Q: The target is an anti-sigma-factor antagonist from Alphaproteobacteria, possibly a single domain of it: MKYRFDERGDTLYVNVSDVLTFEDHEVFNPVIQEIEDGPAANVVVDLQELKTVDSAGIGLLLLANDRAKKKGKSFKISNLQGHVAVVAELFKFDQLVDVIN

The starting binder is an antibody Fv: VH: QVQLVQSGAEVKKPGASVKVSCKASGYTFTDRAIHWVRQAPGQGLEWMGYIIPKRGTTKYAQNFQDRVTMTRDTSISTAYMELSRLRSDDTAVYYCARNGRYGYEDGFAYWGQGTTVTVSS VL: DIVMSQSPSSLSASVGDRVTITCKSSQSISIYPGAPPLLAWYQQKPGKSPKLLIYWNSIRASGVPDRFSGSGSGTDFTLTISSLQPEDFATYYCQQTMYPYTFGQGTKLEIK

In silico complex, binder last:
Amino acid sequence: MKYRFDERGDTLYVNVSDVLTFEDHEVFNPVIQEIEDGPAANVVVDLQELKTVDSAGIGLLLLANDRAKKKGKSFKISNLQGHVAVVAELFKFDQLVDVIN
Amino acid sequence: QVQLVQSGAEVKKPGASVKVSCKASGYTFTDRAIHWVRQAPGQGLEWMGYIIPKRGTTKYAQNFQDRVTMTRDTSISTAYMELSRLRSDDTAVYYCARNGRYGYEDGFAYWGQGTTVTVSS
Amino acid sequence: DIVMSQSPSSLSASVGDRVTITCKSSQSISIYPGAPPLLAWYQQKPGKSPKLLIYWNSIRASGVPDRFSGSGSGTDFTLTISSLQPEDFATYYCQQTMYPYTFGQGTKLEIK
Repeated sequence: MKYRFDERGDTLYVNVSDVLTFEDHEVFNPVIQEIEDGPAANVVVDLQELKTVDSAGIGLLLLANDRAKKKGKSFKISNLQGHVAVVAELFKFDQLVDVIN
Repeated sequence: QVQLVQSGAEVKKPGASVKVSCKASGYTFTDRAIHWVRQAPGQGLEWMGYIIPKRGTTKYAQNFQDRVTMTRDTSISTAYMELSRLRSDDTAVYYCARNGRYGYEDGFAYWGQGTTVTVSS
Repeated sequence: DIVMSQSPSSLSASVGDRVTITCKSSQSISIYPGAPPLLAWYQQKPGKSPKLLIYWNSIRASGVPDRFSGSGSGTDFTLTISSLQPEDFATYYCQQTMYPYTFGQGTKLEIK
């Protein structure tokens, strides 16, 4: 998994790329930390460049959502597409997280 | 077209080590974890651990933690499992395995042919 | 570790029969309530590698006939073969796919 932050106004954009699977829980920790403790009031996680996700990867995105909400921040997922959209549908992800496209 | 081809059968004495290889083809080797699973004669399947070839990162099942080492050589798309201080109850078929095409299949869709390791005096 | 318990350990059946194999987990294997259970089923014939049949409890792997189905919730899961074929006589294993992974002990399906 690779990631990049882009802060615009009071919104943190997190671009997640490559794969997000069970192997990425430690690599994802800095993302959780910036969402939870960073200055932005709004978080958008952009999945446009994400090629694959497994059940643990879905769990990491749900954890990010929970940590943002616990700090009173808005949290949205953008560009849910391709293989990742198929997995997200099986897990009913859009019922648990705000998805924009 | 994904294939995992393992090294041949081994006969070892107690206290020795064995190193099994798993050569991958038909995909980008660094894109997926390689798991190792063993099966003793007449017994079920036992997960031993995995390696993430891109980073060389490993996770081991607790009962193998002190005896197993998993490595890889990305230049030849090959994963290795080494089990040390062999005992007679380590006699088993050792498999390498991989998740499905997109990694969202949490099950092992691809398996090597197995490597029989016999530990006897 | 999550313990996976299969039953029966063996059974005999005839071609055309409907067969059910049960798998029970020692705790929940869903990442949250309502998520698909992280359960896989495998078929293994003597001298062969296991073959993935089902993942996430109910999703058939590519190329698996629709006579194979998985179901269940909570900690109780079943593999159903709706009409046995000669090629279905094998040993079947369940597996939970939450780290660390664990397998059931197997169920041997024999021809009657």

Where do they meet?

A: The structures and binding effects are all computed, not measured, and could be mistaken. Numbering runs sequentially along each chain, without an antibody scheme. VH covers target Phe22 and Glu23, with its CDR-H3 reaching Thr52, Ser55 and His83. VL lies against a hydrophobic target patch that includes Leu62, Leu90 and Phe91.

Q: Evaluate the effect of VL L38W on affinity.

A: Predicted affinity decreases sharply. In CDR-L1, Leu38 rests against target Ser55 and Phe91, whereas the tryptophan variant cannot be placed reliably. The larger side chain may not fit. Leucine stays.

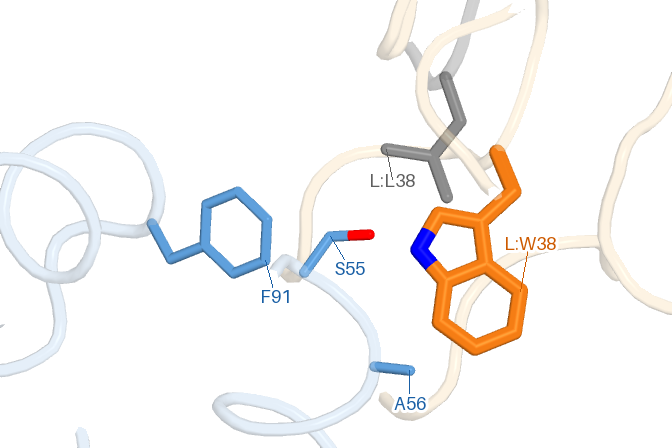
VL L38W beside target Ser55, Ala56 and Phe91, with the old side chain gray, the new one orange and target residues blue. The close-ups each come from a single predicted structure, whose polar contacts are dashed; the text follows the consensus of the predictions, so the two can differ.

Q: Does VH D106E favour binding or disfavour it?

A: The prediction favours it. In CDR-H3, Asp106 hydrogen-bonds to target Ser55. Glutamate keeps that bond, adds one to the serine's backbone and nestles against it. Its extra methylene probably supplies the reach, although both acids sit near negatively charged target Asp54. This variant becomes the parent sequence.

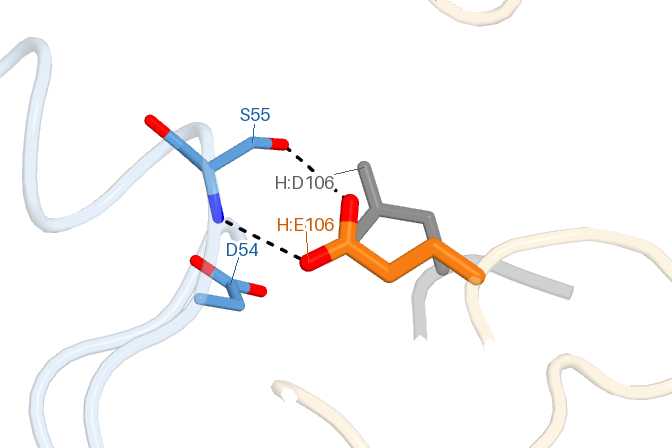
VH D106E beside target Asp54 and Ser55.

Q: Which direction does binding move with VH G103Y plus VH A109G?

A: Upward, as modelled. VH Gly103 makes a backbone hydrogen bond to target His83, while tyrosine instead lies against Val19, Thr21 and Thr52. VH position 109 has no stable target contact either way. This variant alone cannot apportion the credit, and both mutations enter the parent sequence.

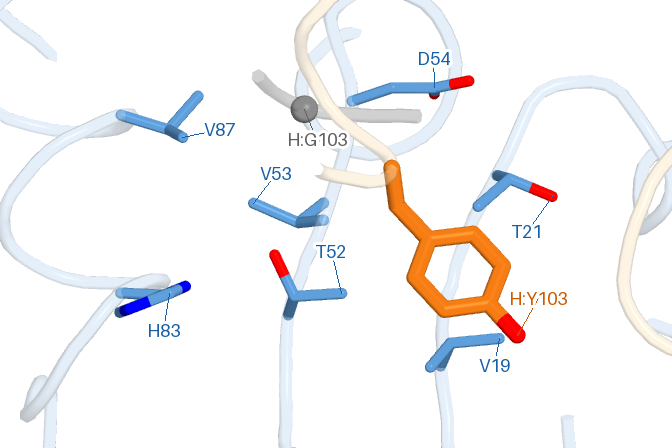
VH G103Y with target residues including Val19, Thr21, Thr52 and His83.

Q: Would VH I52H hurt how this binder sticks to the target?

A: Yes, it's predicted to hurt badly. Both side chains meet target Glu23 from CDR-H2. With histidine, VH Thr57 gains a hydrogen bond to Glu23, but VH Tyr103 and Glu106 lose packing against target Thr21 and Ser55, respectively. The polar ring may shift how VH sits. Isoleucine stays.

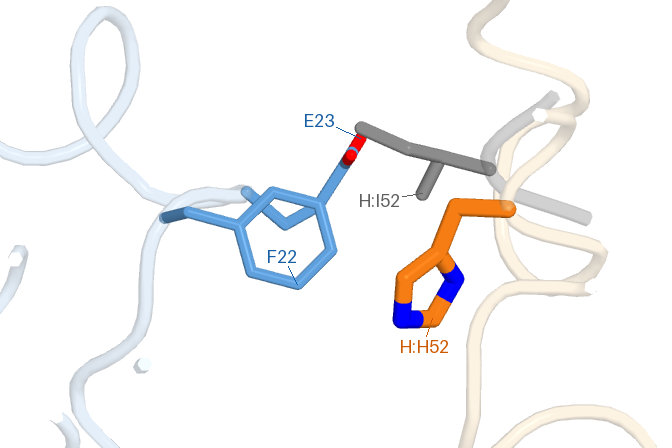
VH I52H beside target Phe22 and Glu23.

Q: Tell me whether the VL I31L variant gains or loses affinity.

A: Neither; computed affinity is about the same. Either isomer touches target Ile58 and Phe91 from CDR-L1, suggesting that both suit this hydrophobic surface. Elsewhere, VL Leu38 gains contact with target Phe91, while VH Tyr102 and Tyr104 lose target His83. The parent sequence keeps isoleucine.

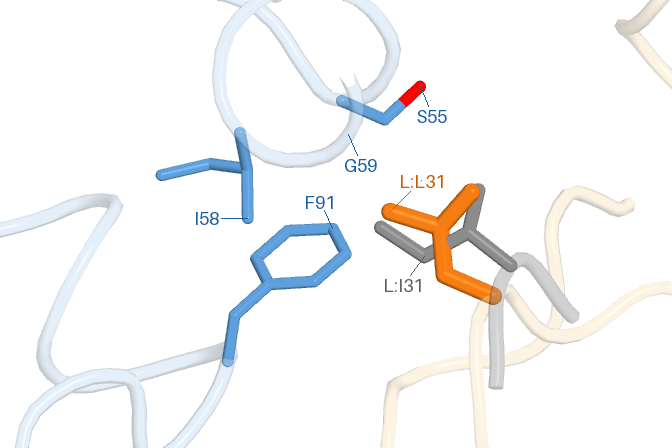
VL I31L beside target Ser55, Ile58, Gly59 and Phe91.

Q: Evaluate the effect of VH Y104Q on affinity.

A: No discernible effect is predicted. In CDR-H3, Tyr104 leans on target His83 and Val87. Glutamine gives up Val87 but stays against His83 and hydrogen-bonds to it, which may compensate. Tyrosine is retained.

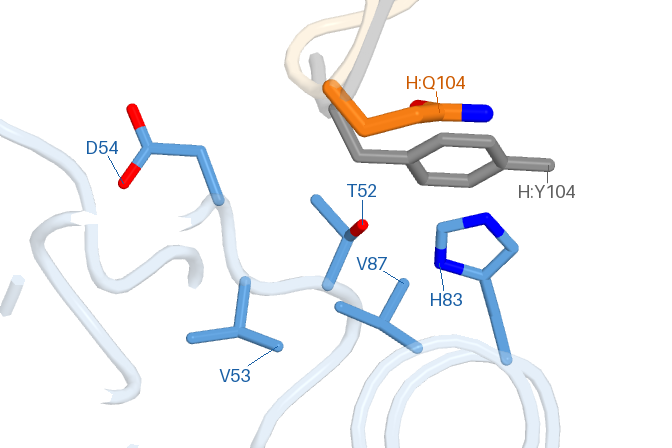
VH Y104Q with target residues including His83 and Val87.

Q: Does VH A33L together with VH Y103W favour binding or disfavour it?

A: The pair is predicted to disfavour it strongly. In CDR-H1, Ala33 touches target Phe22 and makes a backbone hydrogen bond to Glu23, while VH Tyr103 covers target Val19, Thr21 and Thr52. With both enlarged, no dependable binding arrangement emerges. Crowding is plausible, but either mutation could be responsible, and neither is kept.

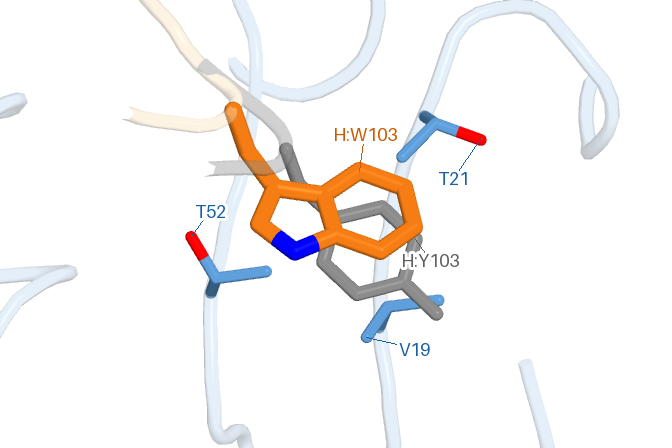
VH Y103W beside target Val19, Thr21 and Thr52.

Q: Which direction does binding move with VH E106D?

A: Steeply downward, in the prediction. Aspartate still hydrogen-bonds to target Ser55, but loses glutamate's bond to that residue's backbone and its snug fit against Asp54 and Ser55. Escaping the like charge of Asp54 apparently does not make up for the shorter reach. Glutamate stays.

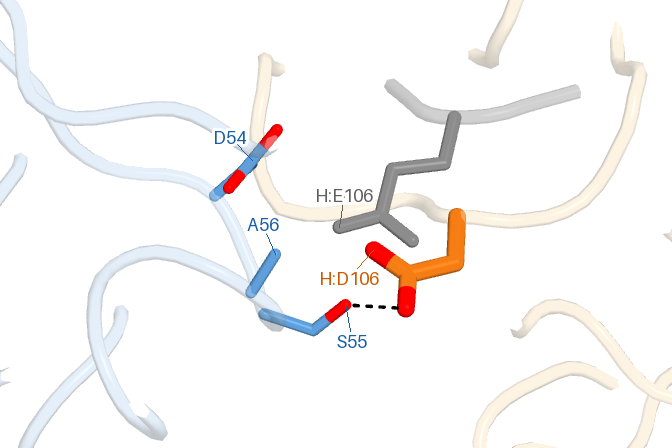
VH E106D beside target Asp54, Ser55 and Ala56.

Q: Would VH H35Q hurt binding?

A: Yes, it's expected to hurt. In CDR-H1, His35 only grazes target Phe22, and so does glutamine, so the contacts do not explain the loss. The parent sequence keeps histidine.

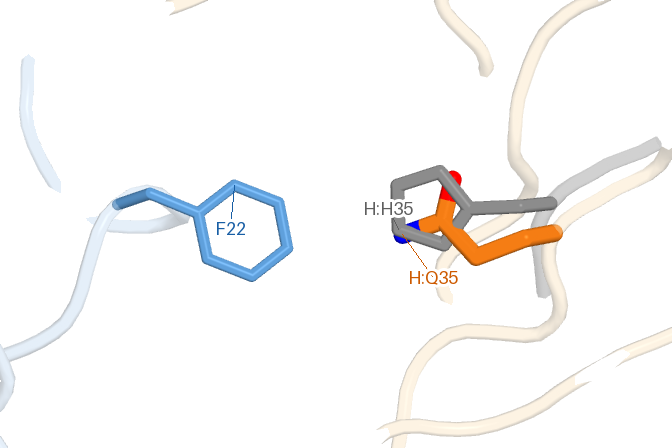
VH H35Q beside target Phe22.

Q: Tell me whether the VH Y103G variant gains or loses affinity.

A: It gains predicted affinity. The tyrosine's packing against target Val19, Thr21 and Thr52 disappears, leaving glycine just brushing Thr21 and Asp54. Some contacts with target Ile58, His83 and Val87 also go. However, VH Arg32 gains a hydrogen bond to target Thr21 and a salt bridge with Glu23, and VH Ala33 settles against that glutamate. Removing the ring may let CDR-H1 engage more closely.

This becomes the parent sequence. It differs from the earlier D106E variant only by VH A109G, so that mutation appears beneficial, perhaps through loop shape, since it has no lasting target contact.

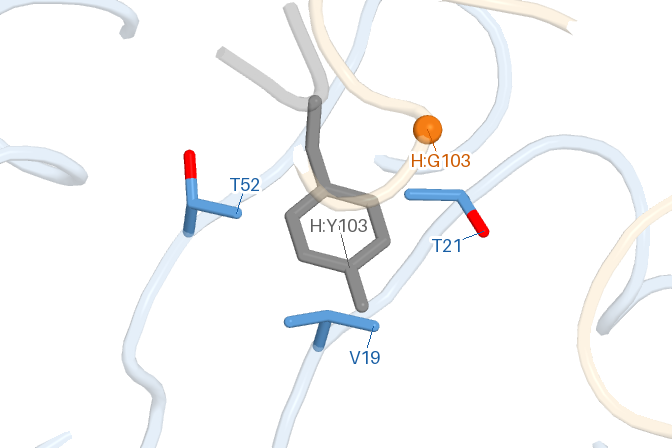
VH Y103G beside target Val19, Thr21 and Thr52.

Q: Evaluate the effect of VH T57R plus VL W56R on affinity.

A: Modelled affinity decreases greatly. VH Thr57 hydrogen-bonds to target Glu26, and VL Trp56, in CDR-L2, spans target Asp54, Val87, Leu90 and Phe91. The variant has no trustworthy placement. A charge on that largely hydrophobic patch could be costly, but the two effects are not separated. Both mutations are dropped.

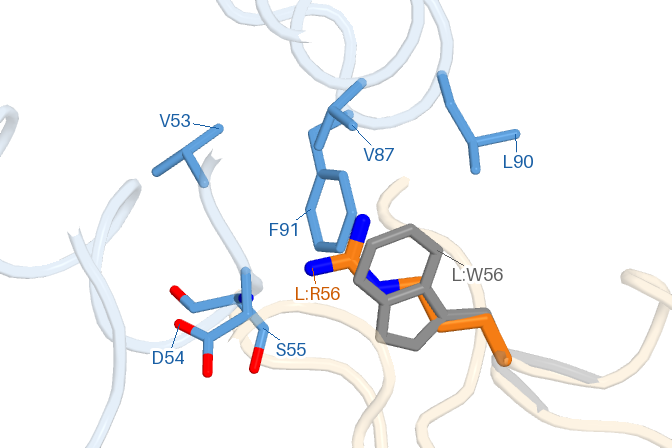
VL W56R, laid onto the earlier design's pose, with target residues including Asp54, Val87, Leu90 and Phe91.

Q: Does VL I31F favour binding or disfavour it?

A: It is computed to disfavour it. VL Ile31 now touches target Ser55 and Phe91. Phenylalanine keeps only Ser55, and VL Ala35 also loses Phe91. Since leucine is tolerated, the ring's bulk or shape is the likely problem. Isoleucine stays.

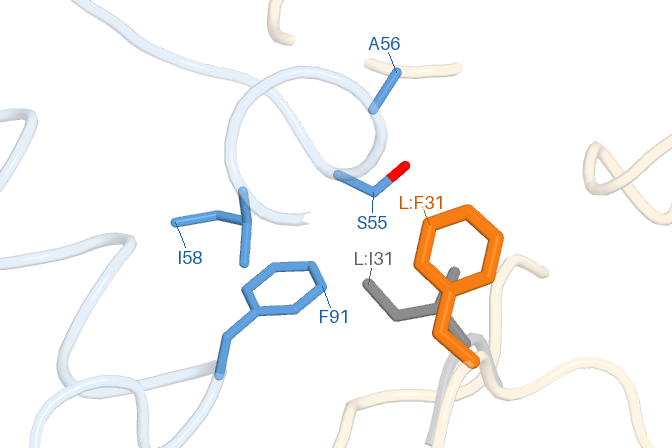
VL I31F beside target Ser55, Ala56, Ile58 and Phe91.

Q: Which direction does binding move with VH Y104K?

A: Downward, as predicted. Lysine retains the tyrosine's current contacts with target Thr52 and His83, but VH Glu106 loses its packing against target Asp54 and Ser55, and VL Ile31 leaves that serine too. Neutral glutamine is tolerated in an earlier parent sequence, so the positive charge may be disturbing the loop. Tyrosine remains.

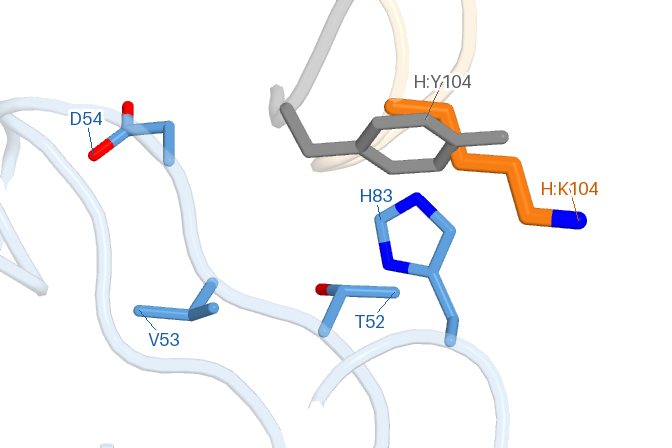
VH Y104K beside target Thr52, Val53, Asp54 and His83.

Q: Would VL Y32F with VL W56N hurt how the binder sticks?

A: Yes, the predicted damage is large. VL Tyr32 lies against target Leu62 and Leu96 and hydrogen-bonds to the Phe91 backbone. Phenylalanine lacks its hydroxyl, while asparagine offers far less surface than VL Trp56 for covering target Val87, Leu90 and Phe91. Either loss could matter, and the resulting complex is too uncertain to show new contacts. Neither mutation is kept.

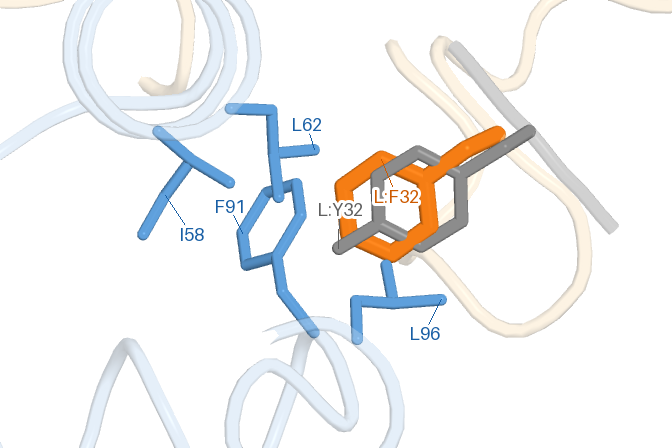
VL Y32F, laid onto the earlier design's pose, beside target Ile58, Leu62, Phe91 and Leu96.

Q: Tell me whether the VL P36S variant gains or loses affinity.

A: It loses a great deal of predicted affinity. VL Pro36 sits against target Leu90 and Phe91, and the serine variant finds no convincing bound position. Proline probably provides both a nonpolar surface and stiffness in CDR-L1. It stays.

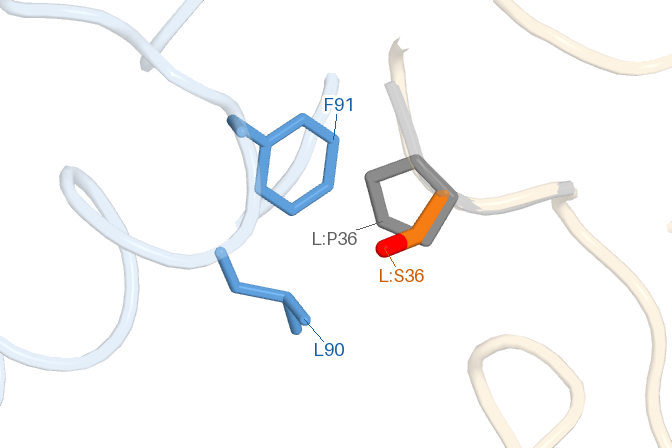
VL P36S, laid onto the earlier design's pose, beside target Leu90 and Phe91.

Q: Which design ranks best overall?

A: The one carrying VH D106E and A109G, with VH Gly103 as at the start. Its interface is modelled with confidence, and it is predicted to bind far better than the starting Fv: VH: QVQLVQSGAEVKKPGASVKVSCKASGYTFTDRAIHWVRQAPGQGLEWMGYIIPKRGTTKYAQNFQDRVTMTRDTSISTAYMELSRLRSDDTAVYYCARNGRYGYEEGFGYWGQGTTVTVSS VL: DIVMSQSPSSLSASVGDRVTITCKSSQSISIYPGAPPLLAWYQQKPGKSPKLLIYWNSIRASGVPDRFSGSGSGTDFTLTISSLQPEDFATYYCQQTMYPYTFGQGTKLEIK

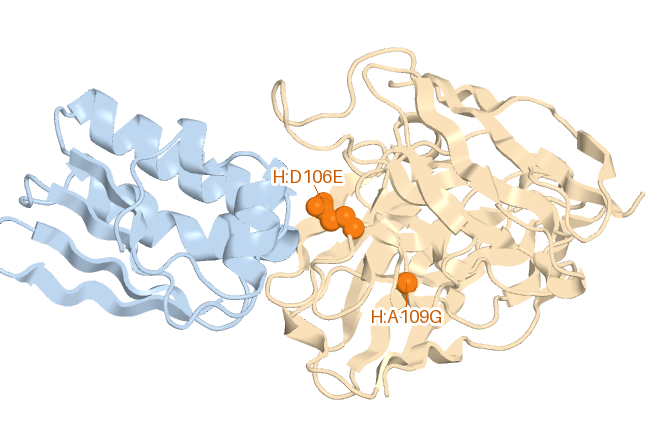
The whole final complex, with the target pale blue, the binder pale orange and the changes from the start as orange spheres.

Q: What does this target want from a binder?

A: The predictions favour hydrophobic cover around target Leu90 and Phe91, with isoleucine or leucine at VL 31 and proline at VL 36, plus VL Leu38 beside target Ser55. VL Tyr32 and Trp56 also look worth keeping, though that evidence comes from paired mutations.

In VH, they favour Glu106 reaching target Ser55, Arg32 pairing with target Glu23, and Ile52 against target Phe22 and Glu23. Glycine is preferred at VH 103 and 109 and histidine at VH 35, while VH 104 accepts neutral tyrosine or glutamine beside target His83.

They argue against phenylalanine at VL 31, serine at VL 36, tryptophan at VL 38, histidine at VH 52, lysine at VH 104 and the shorter acid at VH 106.